# Mutations in a minibinder against a Rhodobacterales Hpt domain protein

The target is an Hpt domain protein from Rhodobacterales.

Target sequence: MIDWARVRELQDEIGADDFGEIVEVFMEEVEAAIGALPDADKGSELEELMHLIKGCAWNLGFRELGKLCAAGEAAAEAGNGGSVDIDAVMQAFEAAQKVFTEGLQEQRVA

Starting binder: SEEEREAARAIRIFALLQKLKKKAKRLAEESEGSSDLEEYYEDQFYAIDQILKRIIREAEEKGLYEAAEIIKEIHNQ

Predicted starting complex, target first:
């Protein structure tokens, strides 16, 4: 589920003309972090990547992605990084992108 | 020129993100005493700051050194 109140807050702060580019910048950061997950060690590198994706998710209103990465960050910190399901993180991001894009089109934001 | 347009875009995006970062930091400070809310804003701040650092690196890699210097000065404010 997308936190649409957060999305509107971001839109209002940035302005309609720049909103799309700012969103793209956050999306690119998440994509790069997800791409780095297979090669990350299961300790501090994984913890840092989960923290980064979580922060991006909170900025975009991607609730489920943020929750999943919060759990992954905690697992890596506790020495249980091997339990983190990288494919689930990727799938949550892709699902959120689809809902987000479709929701913006329905709201007719540029 | 194309380099000038690219540099202007980078500076504009950086300034907008810096504005978002400062707001997240202020909201985190205003949320002391509400641990979940403070952490939420700190996480927003962290992600934005990482993106700002990446924009600096990318500007330097592309040889946009004047833009990179402007961006670094904004970042240190």
């Amino acid at each position: 589920m997308i936190d649409w109140a957060r999305v509107r807050e971001l839109q209002d702060e940035i302005g309609a003309d720049d909103f799309g580019e700012i969103v793209e910048v956050f999306m690119e950061e998440v994509e790069a972090a997800i791409g780095a997950l297979p090669d990350a060690d299961k300790g501090s590198e994984l913890e840092e990547l989960m923290h980064l994706i979580k922060g991006c998710a909170w900025n975009l209103g991607f609730r489920e992605l943020g929750k999943l990465c919060a759990a992954g960050e905690a697992a890596a910190e506790a020495g249980n990084g091997g339990s983190v399901d990288i494919d689930a993180v990727m799938q949550a991001f892709e699902a959120a992108q689809k809902v987000f894009t479709e929701g913006l089109q329905e709201q007719r934001v540029a | 020129s194309e380099e000038e347009r690219e540099a202007a875009r980078a500076i504009r995006i950086f300034a907008l993100l810096q504005k978002l970062k400062k707001k997240a930091k202020r909201l985190a400070e205003e949320s002391e005493g509400s641990s979940d809310l403070e952490e939420y804003y700190e996480d927003q701040f962290y992600a934005i700051d990482q993106i700002l650092k990446r924009i600096i690196r990318e500007a330097e890699e592309k040889g946009l050194y004047e833009a990179a210097e402007i961006i670094k000065e904004i970042h240190n404010q």

Every structure and binding outcome here comes from prediction, not from measurement.

## L16I+D43S

Binder Leu16, on helix 1, rests against target Ile14, Asp18 and Ile22. Binder Asp43, on helix 2, hydrogen-bonds to target His51, pairs with Lys54 and touches Trp58. Predicted binding is about unchanged, and the starting design stays. Ile16 keeps the same partners, while Ser43 retains only Trp58, suggesting that the aspartate's polar contacts are dispensable here.

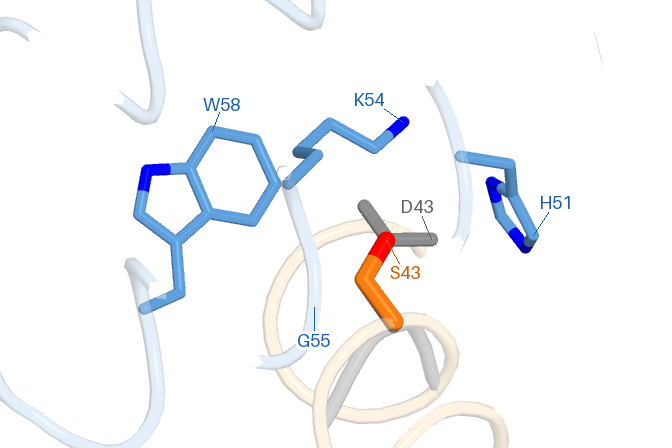
D43S is shown with target His51, Lys54, Gly55 and Trp58, the old side chain in gray, the new one in orange and the target residues in blue. The close-ups each come from a single predicted structure, whose polar contacts are dashed; only those that persist from model to model count as bonds in the text.

## L16R+K23A+Y40F+I48S

Binder Leu16 touches target Ile14, Asp18 and Ile22, while binder Lys23 pairs with target Glu13, Tyr40 lies against Trp58, and Ile48 meets Phe26 and Asn59. The mutant comes out behind in the prediction. Arg16 adds a salt bridge to target Asp18 and Phe40 keeps Trp58, but Ala23 and Ser48 hardly reach their partners. The lost contacts probably outweigh the new charge pair.

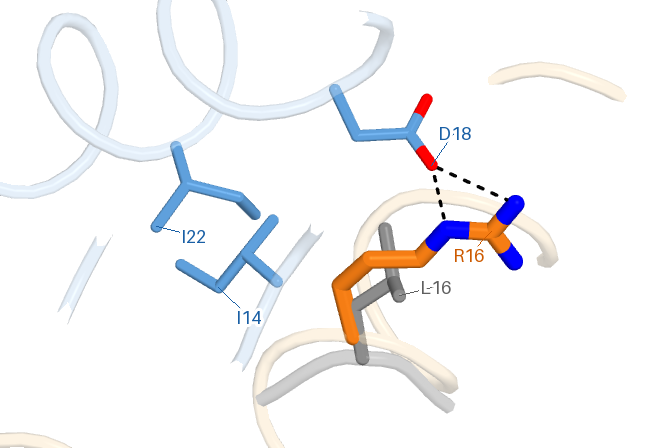
L16R is shown with target Ile14, Asp18 and Ile22.

## Y40E+Y46V+I48Q+Q50H

Binder Tyr40 contacts target Trp58, Tyr46 covers His51 and Leu52, Ile48 meets Phe26 and Asn59, and Gln50 touches Leu52. These mutations are predicted to diminish binding. Gln48 and His50 add hydrogen bonds to target Asn59 and Glu29, respectively, but Val46 only grazes His51. The new bonds may not repay losing the aromatic cover and placing a polar group beside target Phe26.

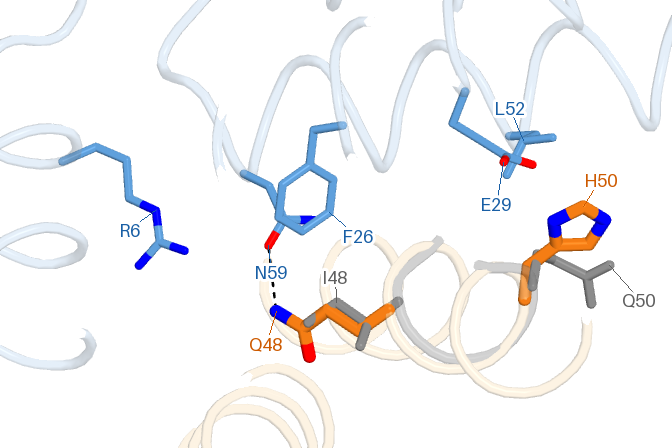
I48Q+Q50H is shown with target Phe26, Glu29, Leu52 and Asn59.

## D43E+Q44E+A47L+Q50L

Binder Asp43 engages target His51, Lys54 and Trp58, Gln44 hydrogen-bonds with Trp58 and Asn59, Ala47 sits against Gly55 and Cys56, and Gln50 touches Leu52. Predicted binding is much weaker. Glu43 and Glu44 make only salt bridges, to target Lys54 and Arg6, while Leu47 trades Cys56 for Leu52 and Leu50 disengages. A glycine lets a facing helix approach closely, so leucine at 47 may be too bulky.

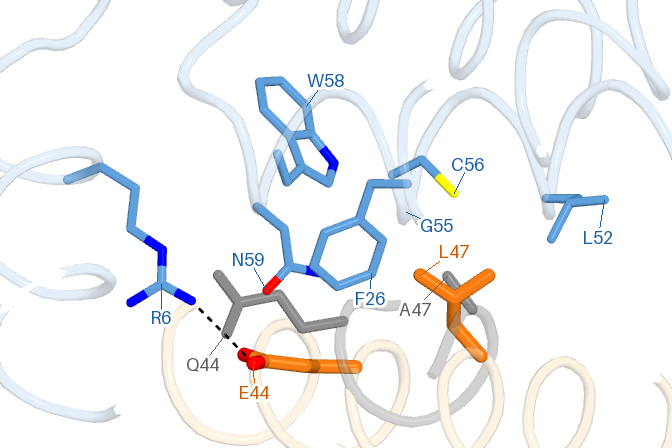
Q44E+A47L is shown with target Arg6, Leu52, Gly55, Cys56, Trp58 and Asn59.

## R9L+D43F+Y46F+A47L

Binder Arg9 pairs with target Glu21, while binder Asp43, Tyr46 and Ala47 line the target helix from His51 to Trp58. The mutant comes out far behind in the prediction. The binder cannot be placed reliably, so its new contacts are unknown. Crowding at 47 and the removal of salt bridges are plausible causes.

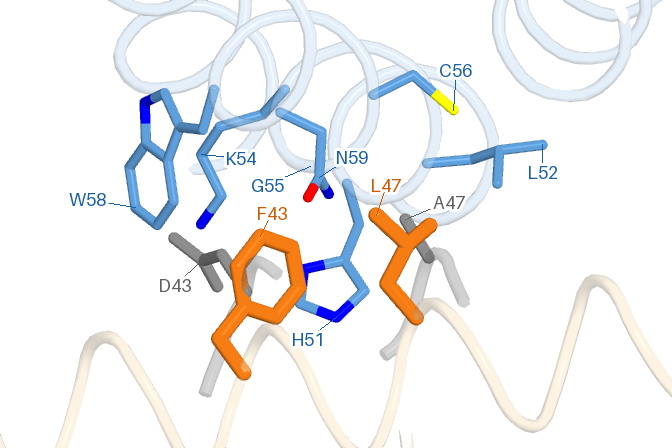
D43F+A47L is shown with target His51, Lys54, Gly55, Cys56 and Trp58.

## Y46H+I48S+I51S+R54H

Binder Tyr46 covers target His51 and Leu52, Ile48 meets Phe26 and Asn59, Ile51 contacts Val25, Phe26 and Glu29, and Arg54 pairs with Glu29. The set is predicted to be harmful. His46 keeps only target His51, and both serines and His54 fall nearly out of reach. Stripping hydrophobic cover from target Val25 and Phe26 likely contributes.

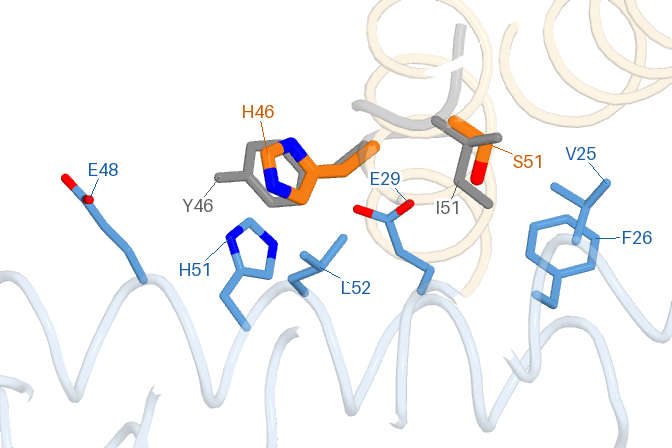
Y46H+I51S is shown with target Val25, Phe26, Glu29, His51 and Leu52.

## R12N+L20M+Y46W+Q50L

Binder Arg12 pairs with target Asp18 and Glu21, Leu20 contacts Leu10, Glu13 and Ile14, Tyr46 covers His51 and Leu52, and Gln50 touches Leu52. Predicted binding is weaker. Met20 extends to target Ile22 and Phe26 and Trp46 keeps its partners, but Asn12 offers only a hydrogen bond to Asp18, and Leu50 merely brushes Leu52. Losing the arginine's salt bridges is one likely cost.

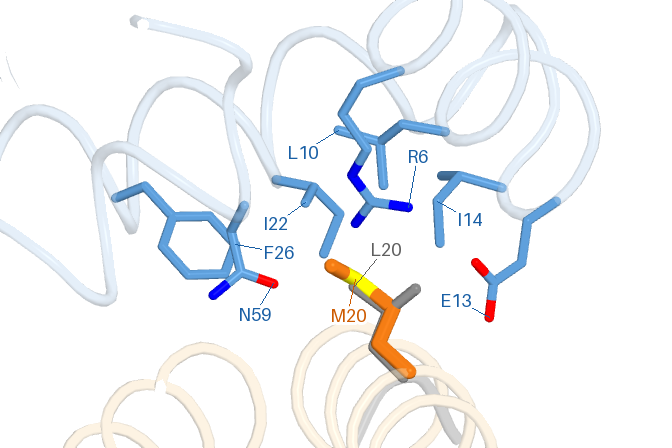
L20M is shown with target Leu10, Glu13, Ile14, Ile22 and Phe26.

## I13K+Y40I+Y46S+A47F

Binder Ile13 lies on target Glu21 and Ile22, Tyr40 on Trp58, Tyr46 on His51 and Leu52, and Ala47 on Gly55 and Cys56. The mutations are predicted to diminish binding sharply. Phe47 also reaches target Phe26 and His51, Ser46 hydrogen-bonds to His51, and Ile40 disengages. Lys13 moves to target Val25 and Glu29, and binder Leu16 and Leu17 leave target Ile22. The bulky ring, the new charge or both may displace the binder.

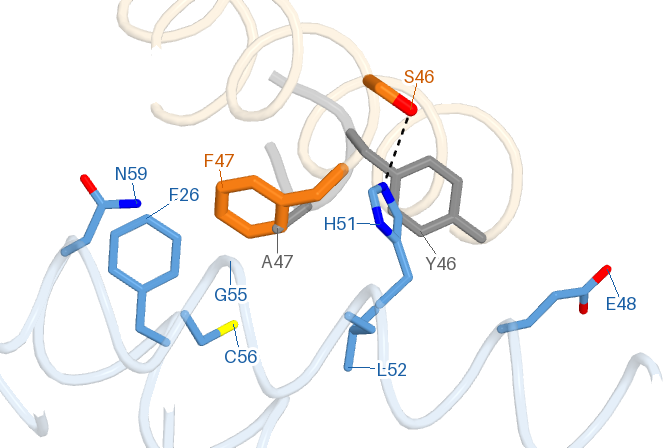
Y46S+A47F is shown with target Phe26, His51, Leu52, Gly55 and Cys56.

## E2Q+L52Q

Binder Glu2, on helix 1, and the binder's own Leu52, on helix 2, make no lasting contact with the target. The pair is predicted to boost binding and is carried forward in the best design so far. Neither glutamine engages the target. Binder Arg54 gains a salt bridge to target Glu28, but this indirect change may not account for the gain.

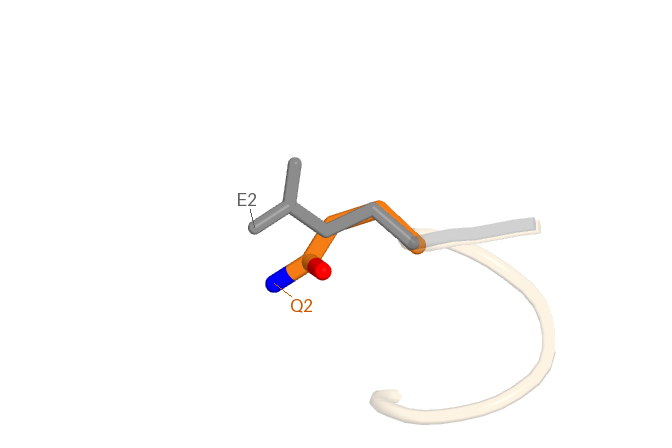
E2Q is shown, with no target residue near enough to draw.

## E32S+L64F

Binder Glu32 and Leu64 lie in loops and have no regular target partner. The mutations are predicted to be harmless but bring no gain, and are not kept. Ser32 and Phe64 also stay off the interface, which fits the outcome.

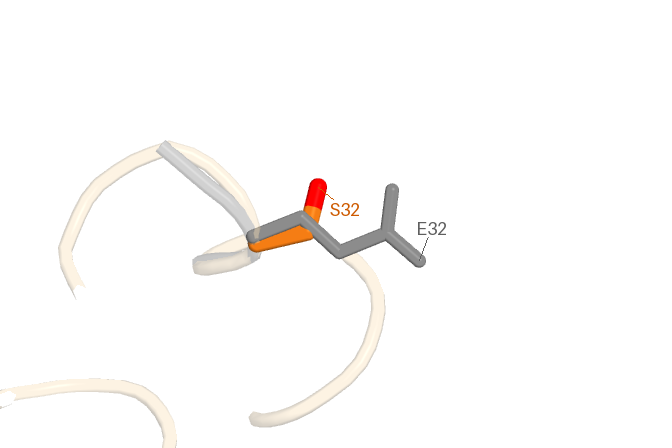
E32S is shown, with no target residue near enough to draw.

## E39K+D43E+A47V+R54K

Binder Glu39 and Asp43 pair with target Lys54, Ala47 sits against Gly55 and Cys56, and binder Arg54 engages target Glu28, Glu29 and the Val25 backbone. Predicted binding is far weaker than for the best design so far. Glu43 keeps its salt bridge, Lys39 disengages, and the lysine at binder position 54 retains only target Glu29. Val47 reaches target Leu52, which binder Tyr46 and Gln50 lose. Both the charge reversal and crowding by valine may contribute.

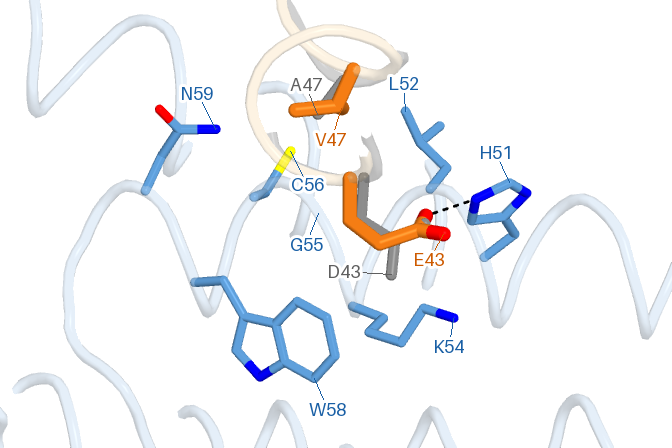
D43E+A47V is shown with target His51, Leu52, Lys54, Gly55, Cys56 and Trp58.

## R12K+L17R

Binder Arg12 pairs with target Asp18 and Glu21, and Leu17 nestles against target Ile22 and Phe26. The pair is predicted to be very harmful. Lys12 preserves the salt bridges, but Arg17 finds no stable partner, and binder Leu16 and Leu20 lose some of their packing. The likelier cause is the charge introduced opposite a hydrophobic patch, which appears to shift helix 1.

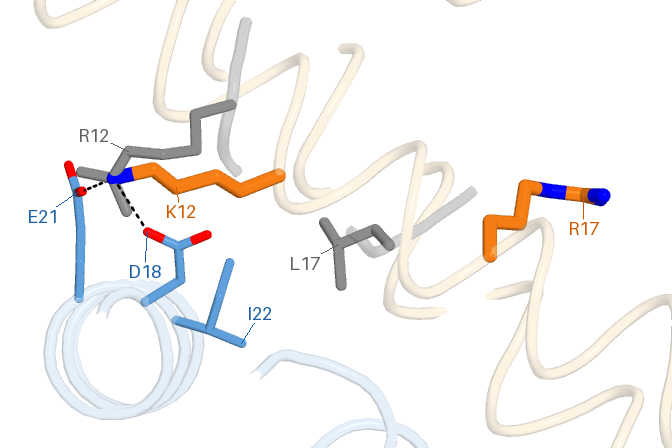
R12K+L17R is shown with target Asp18, Glu21 and Ile22, with the old binder overlaid on the new pose.

## L20F+K23F+E39K+D43N

Binder Leu20 contacts target Leu10, Glu13 and Ile14, Lys23 pairs with Glu13, and binder Glu39 and Asp43 pair with target Lys54. The mutant falls far behind in the prediction. Phe20 reaches target Ile22 and Phe26, Phe23 touches Glu9, Lys39 disengages, and Asn43 hydrogen-bonds to Lys54 and the His51 backbone. Removing the salt bridges to target Glu13 and Lys54 together may explain the drop.

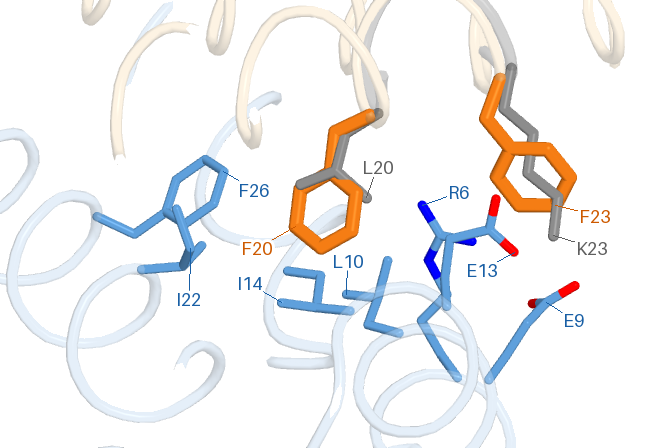
L20F+K23F is shown with target Glu9, Leu10, Glu13, Ile14, Ile22 and Phe26.

## K19H+Y40I

Binder Lys19 hydrogen-bonds to the backbone of target Glu13, and Tyr40 lies against target Trp58. The mutant comes out about level in the prediction and is not kept. His19 still bonds to Glu13 and Ile40 still touches Trp58, so position 40 seems not to require a ring.

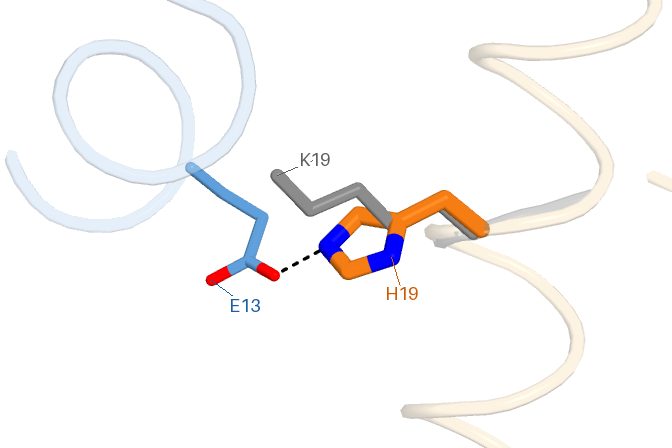
K19H is shown with target Glu13.

## I11V+F14V+Y65D+H75Y

Binder Ile11 and Phe14, on helix 1, and Tyr65 and His75, on helix 3, make no lasting target contact. Predicted binding is stronger, and these mutations join E2Q+L52Q in the best design so far. The new residues also stay off the target, and binder Arg54 loses its bonds to target Val25 and Glu28. The contacts do not explain the gain.

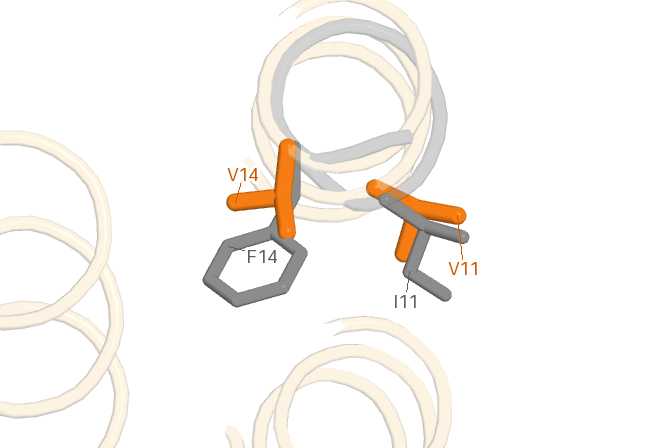
I11V+F14V is shown, with no target residue near enough to draw.

## R9H+L17D+Y40W+A47G

Binder Arg9 pairs with target Glu21, Leu17 meets Ile22 and Phe26, Tyr40 touches Trp58, and Ala47 faces Gly55 and Cys56. The set is predicted to diminish binding greatly. No dependable arrangement of the complex emerges. An aspartate facing hydrophobic residues is a plausible cause, and glycine may also loosen helix 2.

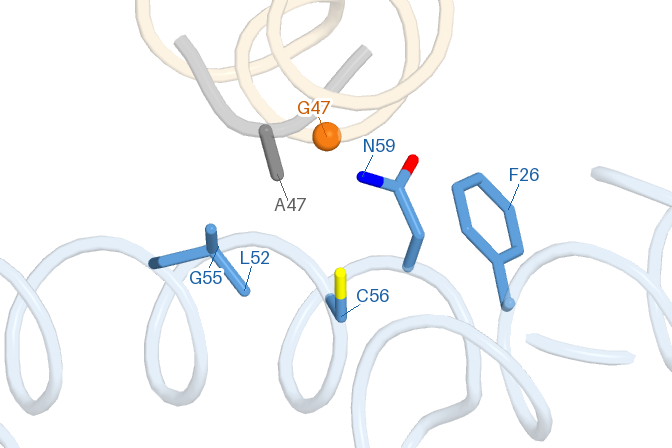
A47G is shown with target Phe26, Leu52, Gly55, Cys56 and Asn59.

## R9K+L16M+K23N+Y40H

Binder Arg9 and Lys23 pair with target Glu21 and Glu13, respectively, Leu16 touches Ile14, Asp18 and Ile22, and Tyr40 lies against Trp58. Predicted binding is about the same, and the mutant is not kept. Each replacement retains its partners, with Asn23 exchanging a salt bridge for a hydrogen bond, which probably explains the tolerance.

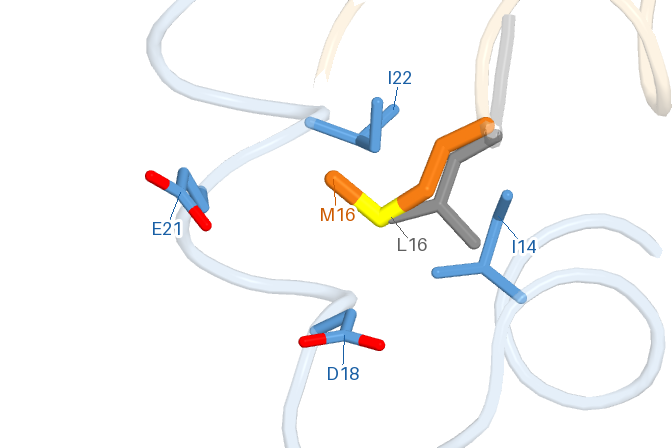
L16M is shown with target Ile14, Asp18, Glu21 and Ile22.

## E2Q+I11V+F14V+L52Q+Y65D+H75Y

The best design overall carries these mutations and is predicted to bind more strongly than the start. None is in steady contact with the target, and none can be credited individually.

Final binder: SQEEREAARAVRIVALLQKLKKKAKRLAEESEGSSDLEEYYEDQFYAIDQIQKRIIREAEEKGLDEAAEIIKEIYNQ

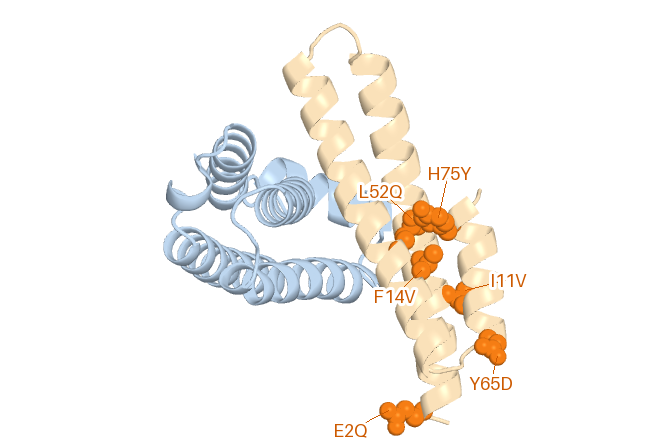
The final complex is shown with the target in pale blue, the binder in pale orange and the side chains that differ from the start as orange spheres.

## What the target wants from a binder

The predictions favor two binder helices with a hydrophobic center, although each positional preference is inferred from combined mutations. Binder Leu17, Ile48 and Ile51 surround target Phe26, Leu20 covers target Leu10 and Ile14, and Tyr46 covers target His51 and Leu52. Alanine is favored at 47, opposite target Gly55 and Cys56: every mutant with a larger residue or glycine there is predicted to bind much more weakly.

Around this center, the predictions favor complementary charges: basic side chains at binder 9, 12 and 54 for target Asp18, Glu21 and Glu29, and an acid at 39 for target Lys54. Binder positions 16, 19, 23, 40 and 43 accept some substitutions. The changes to avoid are charge at 17, polar residues at 48 and 51, bulk at 47 and charge reversal at 39. The predicted gains come from keeping the interface residues and varying positions outside them.